An arginine closes the chain of universal stress protein F from Rhodobacterales, placing a positive charge at the tip of a hydrophobic strand. That strand and its neighbouring helices and loops formed the site for a 63-residue minibinder.

Target sequence: MFNTILVPVALDHTETIARKLEVARQLRGPEGRIIAVSVFEGIPTYVAEYAMVKPDRTKMLQEIRRAFDVALTGQEDVERVTLAGKPGVVIATYADEIGADLIVTGASRPGSEGYALGSTASRLARRAPCSVLVVR

Starting binder sequence: MKFIYRITFDVKGKLLVVDLVMNKETREEALKVAQNLAENLSGIPGAKLLSLREISEYYEYNN

Backbone model:
Amino acid sequence: MFNTILVPVALDHTETIARKLEVARQLRGPEGRIIAVSVFEGIPTYVAEYAMVKPDRTKMLQEIRRAFDVALTGQEDVERVTLAGKPGVVIATYADEIGADLIVTGASRPGSEGYALGSTASRLARRAPCSVLVVR
Amino acid sequence: MKFIYRITFDVKGKLLVVDLVMNKETREEALKVAQNLAENLSGIPGAKLLSLREISEYYEYNN
């Protein structure tokens, strides 16, 4: 069983989130944590840090929070984290920082080939510091 | 080194495929994960473990 599980989520493509969280719950230990991770990748991390003093930062954060609330309806036990940067890189870095022992991610292309992954899942499968479960 | 175990379930007539990527070869641990998922995903006997197999690698689709 796993003690700290990261679940990357795409807040603009929410149909697989419930399935990934269900899988995470089945693998979580008695005191285990499930952390839903959203990655904002439109602006490089260093630019996002300097630009965050702009007046519309509050509105952006409110929109992200509302999208999380919708995506995680009925999932009050799931922690929420927003990261900025290239998804595969920042998720793996965060996993190492918090000592996560499992990442539950989706495949971006579940087609007939069965061996193809998108860039995020592929990077995590190769580079994450912990076990990765790919839900296809 | 990464080890990839592809696990396939029948969940109420639909296939569910998950891949478990681990840092060391532990087929026994992968089987425990597969059995745990089968028992708990259904809540009742709705999920059946169909197969567990090791696969050699992924391909990232190139565009």

All structures and binding effects described here came from computation, not experiment. In the starting model, the binder's second strand paired with target Val132, Val134 and Arg136. Its first helix lay against target Val23 and Leu27, and its second against target Tyr115 and Leu117. Each variant was compared with the parent sequence, the best binder at that point, and its changes were carried forward only where stated.

## Variant 1: Val21Ile

Introducing Val21Ile produced no appreciable shift in predicted binding. Both side chains, on the binder's second strand, rested against target Ala125 and Val132, and the backbone hydrogen bond to Val132 persisted. The extra methyl group found no new partner.

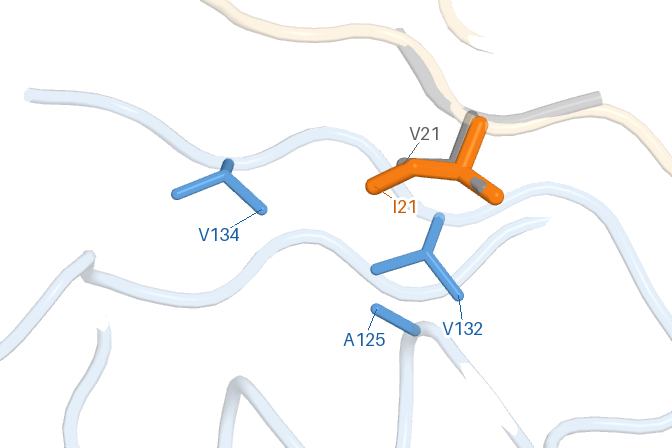
Val21Ile, with the old side chain in gray, the new in orange, and target Ala125, Val132 and Val134 in blue. In every panel, a dashed line is a polar contact in that particular model; the description keeps to bonds found in a majority of the models.

## Variant 2: Glu60His

In the screen, Glu60His was predicted to leave binding essentially unchanged. The glutamate, in the second helix, had leaned on target Ser122, whereas histidine made no lasting contact, suggesting that the original contact was worth little.

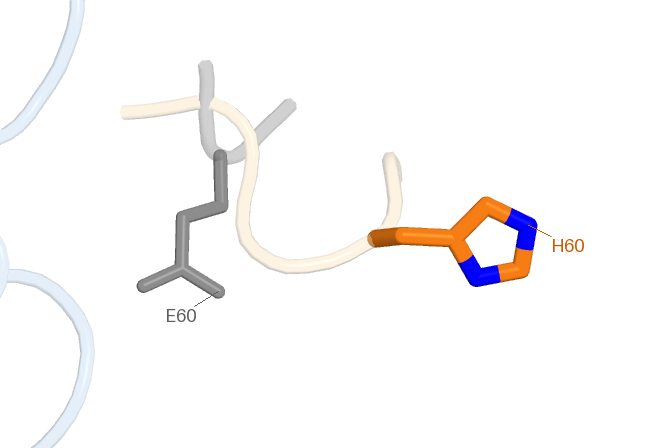
Glu60His, with the old binder superimposed on the new pose.

## Variant 3: Val21Ala/Leu41His

The pair Val21Ala/Leu41His made little difference to modelled binding. Alanine stopped packing against target Val132 but kept the backbone bond to it and the contact with target Ala125. In the first helix, binder Leu41 had only grazed target Glu22 and Val23, so histidine had little to lose.

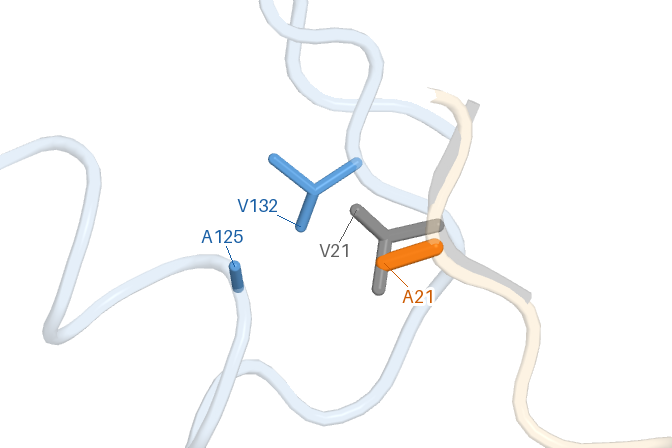
Val21Ala beside target Ala125 and Val132.

## Variant 4: Arg53Asp

After Arg53Asp, the binder was expected to hold the target about as tightly as the parent sequence did. This charge reversal in the third strand removed only a glancing contact with target Tyr115.

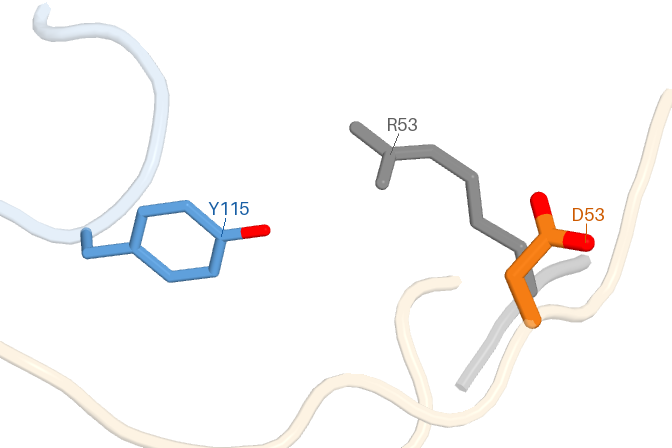
Arg53Asp beside target Tyr115.

## Variant 5: Leu20Lys

With Leu20Lys in place, predicted binding fell far below that of the parent sequence. The leucine, on the second strand, had sat against target Leu133, and the variant could not be placed reliably on the target. The likely cause was the cost of burying a charge against a hydrophobic surface.

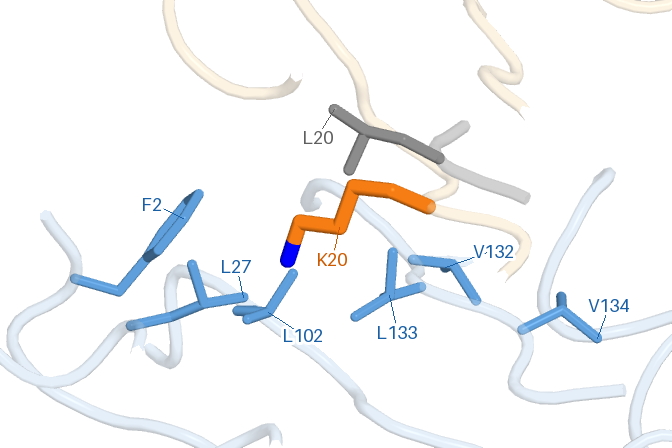
Leu20Lys superimposed on the earlier pose, with target residues including Phe2, Leu27, Leu102 and Leu133.

## Variant 6: Glu57Tyr

Introducing Glu57Tyr left computed binding about where it was. The glutamate, in the second helix, had scarcely reached target Tyr115, and the aromatic ring found no stable partner.

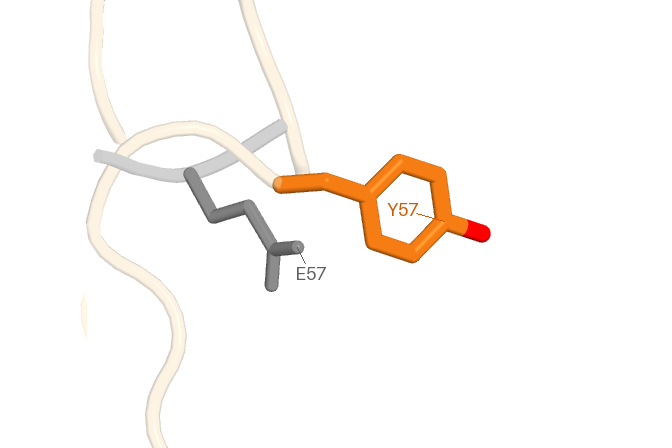
Glu57Tyr in close-up.

## Variant 7: Glu60Phe

Glu60Phe was predicted to strengthen binding greatly. Where glutamate had met only target Ser122, phenylalanine packed against target Leu117, Ala125 and Val134, and its backbone hydrogen-bonded to target Arg136. Binder Tyr61 took up the Ser122 contact. The large nonpolar ring apparently filled a hydrophobic patch that the more polar histidine had not engaged. This variant became the parent sequence.

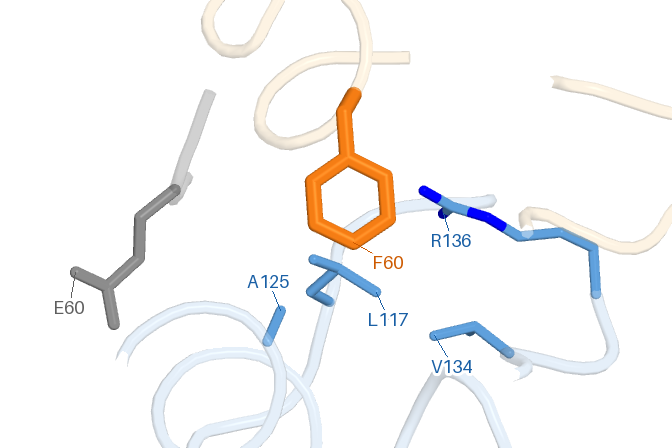
Glu60Phe with target Leu117, Ala125, Val134 and Arg136, the old binder superimposed on the new pose.

## Variant 8: Val18Phe

Val18Phe had little effect on modelled binding. The ring, on the second strand, kept valine's contacts with target Leu133 and Val135 and also reached target Val23. Binder Leu37 lost its own contact with Val23, so the gain and loss may have cancelled.

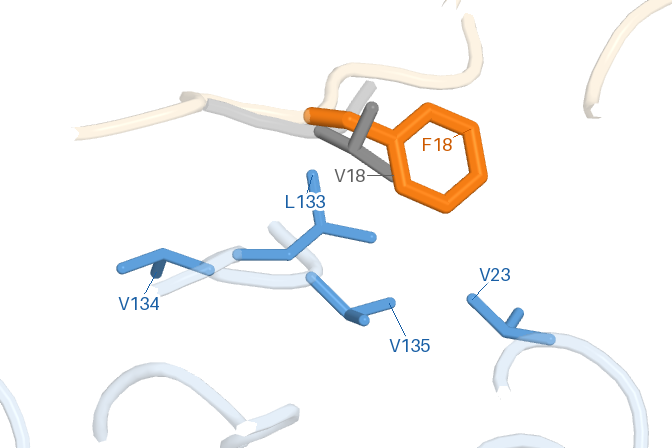
Val18Phe among target Val23, Leu133, Val134 and Val135.

## Variant 9: Val33Ile

After Val33Ile, the binder was expected to hold the target more loosely than the parent sequence did. Either residue in the first helix touched target Phe2 and Leu27, and binder Asn40 and Ser42 even gained hydrogen bonds to target Gln26 and Glu22, respectively. The contacts did not explain the decline.

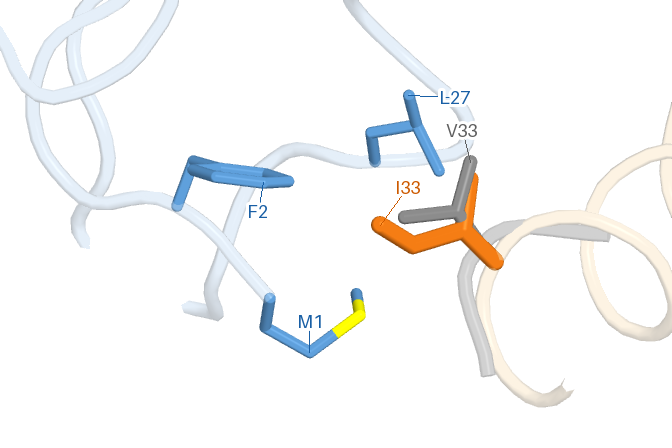
Val33Ile beside target Met1, Phe2 and Leu27.

## Variant 10: Phe60Val

With Phe60Val in place, the binder was predicted to underperform the parent sequence by a wide margin. Valine touched target Leu117 and Ser122 but lost target Ala125, Val134 and the hydrogen bond to Arg136. Hydrophobicity alone therefore seemed insufficient without the reach of the ring.

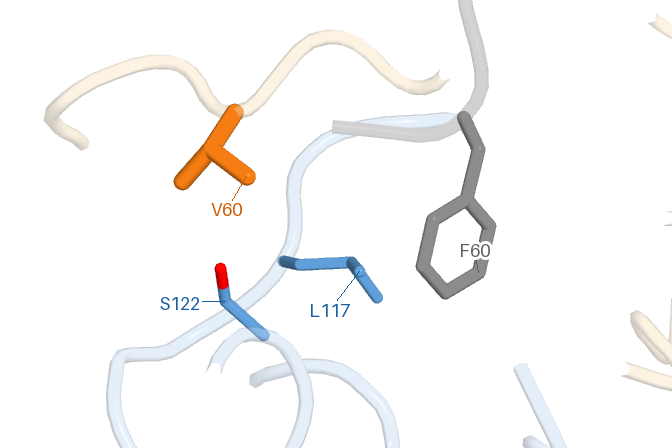
Phe60Val with target Leu117 and Ser122, the old binder superimposed on the new pose.

## Variant 11: Lys2Glu

Introducing Lys2Glu improved predicted binding. The lysine, on the first strand, had hydrogen-bonded to the backbone of target Ala125 and lain against target Arg126, while glutamate made no persistent contact. The pose shifted: binder Leu37 gained target Leu133 and binder Leu41 gained target Leu27, while binder Val33 lost its contacts. Relief of repulsion near Arg126, the repacking, or both may have been responsible. The change was carried forward.

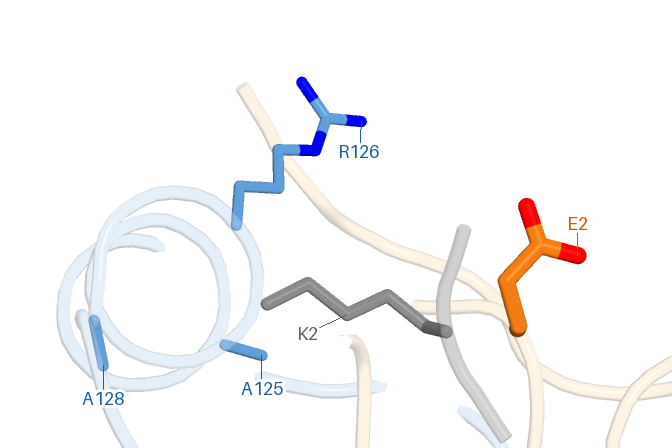
Lys2Glu near target Ala125, Arg126 and Ala128.

## Variant 12: Asp19Ile/Leu41Arg

In the screen, Asp19Ile/Leu41Arg was predicted to weaken binding severely. Binder Asp19 had paired with the backbone of target Val134 and formed a salt bridge with target Arg136, and binder Leu41 had covered target Val23 and Leu27. No dependable pose emerged. Either losing the salt bridge or putting a charge on that nonpolar patch could have been the cause.

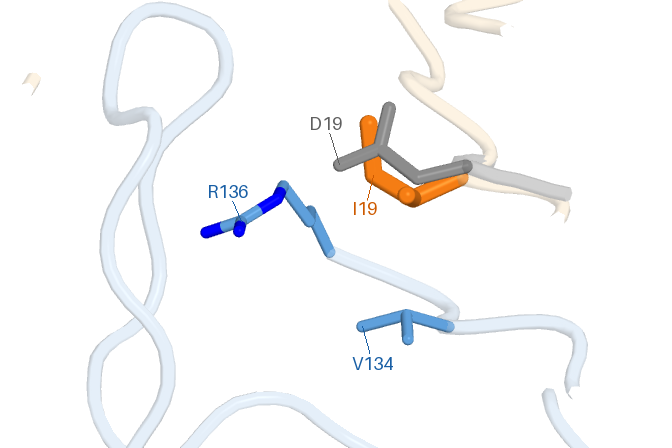
Asp19Ile superimposed on the earlier pose, with target Val134 and Arg136.

## Variant 13: Tyr61Phe

Tyr61Phe neither helped nor hurt modelled binding appreciably. Both rings, in the second helix, lay against target Leu117, Ser122, Ala125 and Arg126, which suggested that the hydroxyl was dispensable.

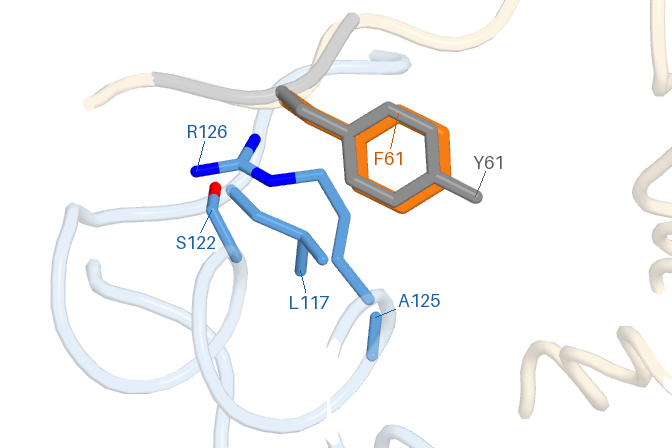
Tyr61Phe against target Leu117, Ser122, Ala125 and Arg126.

## Variant 14: Asn36Arg/Asn40Leu

After Asn36Arg/Asn40Leu, the binder was expected to grip the target more tightly than the parent sequence did. In the first helix, binder Asn40 had only brushed target Met1, Gln26 and Leu27, whereas leucine settled against Met1 and Leu27. Position 36 went from no stable contact to a faint one with Met1. The added nonpolar packing was a plausible explanation, but neither change was tested alone. Both were carried forward.

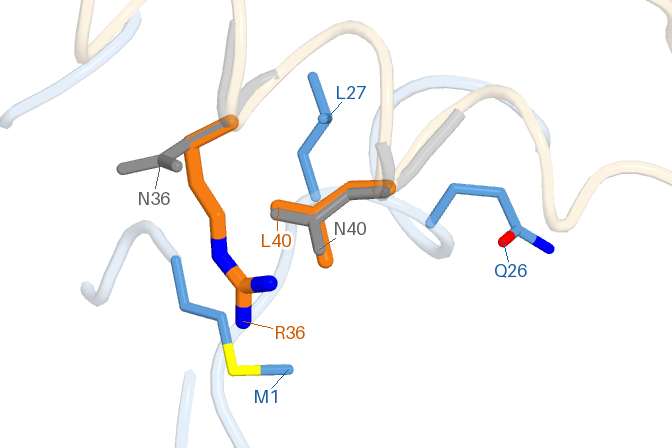
Asn36Arg/Asn40Leu beside target Met1, Gln26 and Leu27.

## Variant 15: Asp19Pro/Leu41Ala

With Asp19Pro/Leu41Ala in place, predicted binding fell far short of the parent sequence, and the binder's position became uncertain. Proline lacks both the charge that had engaged target Arg136 and the amide hydrogen used in strand pairing, here with target Val134. Alanine offers less surface than leucine to target Val23 and Leu27. These possible causes could not be separated.

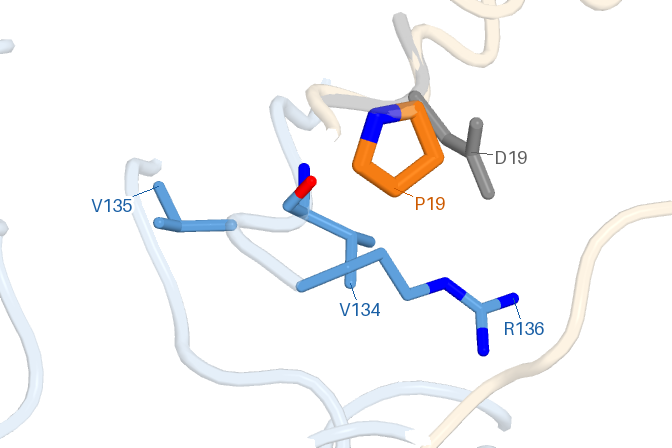
Asp19Pro superimposed on the earlier pose, with target Val134, Val135 and Arg136.

## Variant 16: Leu37Arg/Asn63Tyr

Introducing Leu37Arg/Asn63Tyr brought a steep decline in computed binding. In the first helix, arginine gave up leucine's contacts with target Leu27 and Leu133 for one with target Phe2. At the binder's terminus, tyrosine rested on target Arg136, where asparagine had skimmed that residue and target Tyr115 to Leu117. Lost hydrophobic packing at position 37 was a reasonable explanation, although neither change was isolated.

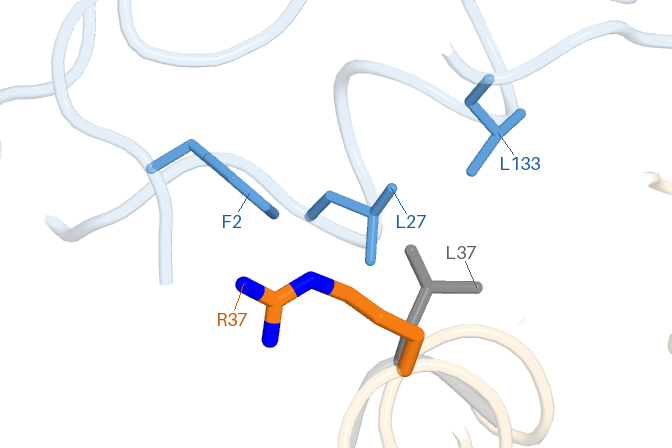
Leu37Arg among target Phe2, Leu27 and Leu133.

## The final design and the target's preferences

The best design overall was variant 14, which carried Lys2Glu/Asn36Arg/Asn40Leu/Glu60Phe and was predicted to bind far better than the starting sequence.

Final binder sequence: MEFIYRITFDVKGKLLVVDLVMNKETREEALKVAQRLAELLSGIPGAKLLSLREISEYYFYNN

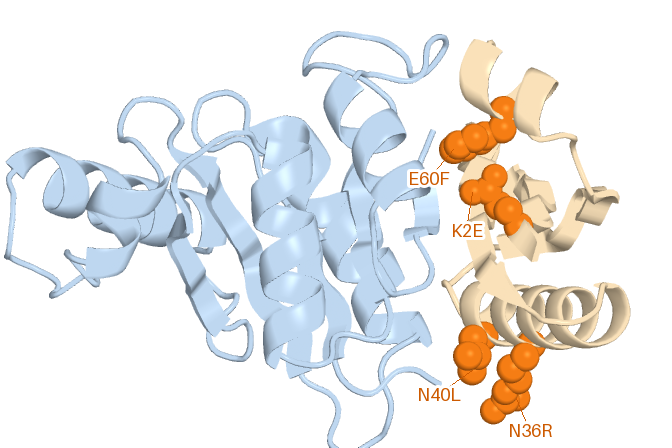
The final complex, with the target in pale blue, the binder in pale orange and the side chains that differ from the start as orange spheres.

The predictions favoured a binder strand, residues 17 to 21, paired with the target's last strand, with a hydrophobic residue at 20 against target Leu133. Aspartate at 19, opposite target Arg136, and leucines at 37, 40 and 41, around target Leu27, also appeared favourable, although that evidence came from paired changes. Position 60 did best with a large nonpolar ring spanning target Leu117, Ala125 and Val134, and either tyrosine or phenylalanine served at 61. At position 2, near target Arg126, glutamate was preferred to lysine.

Binder positions 18, 21, 53 and 57 tolerated the changes tried. The predictions argued against lysine at 20, isoleucine at 33 and a small or polar residue at 60, and, less directly, against replacing Asp19 or placing arginine at 37 or 41 on the hydrophobic face of the first helix.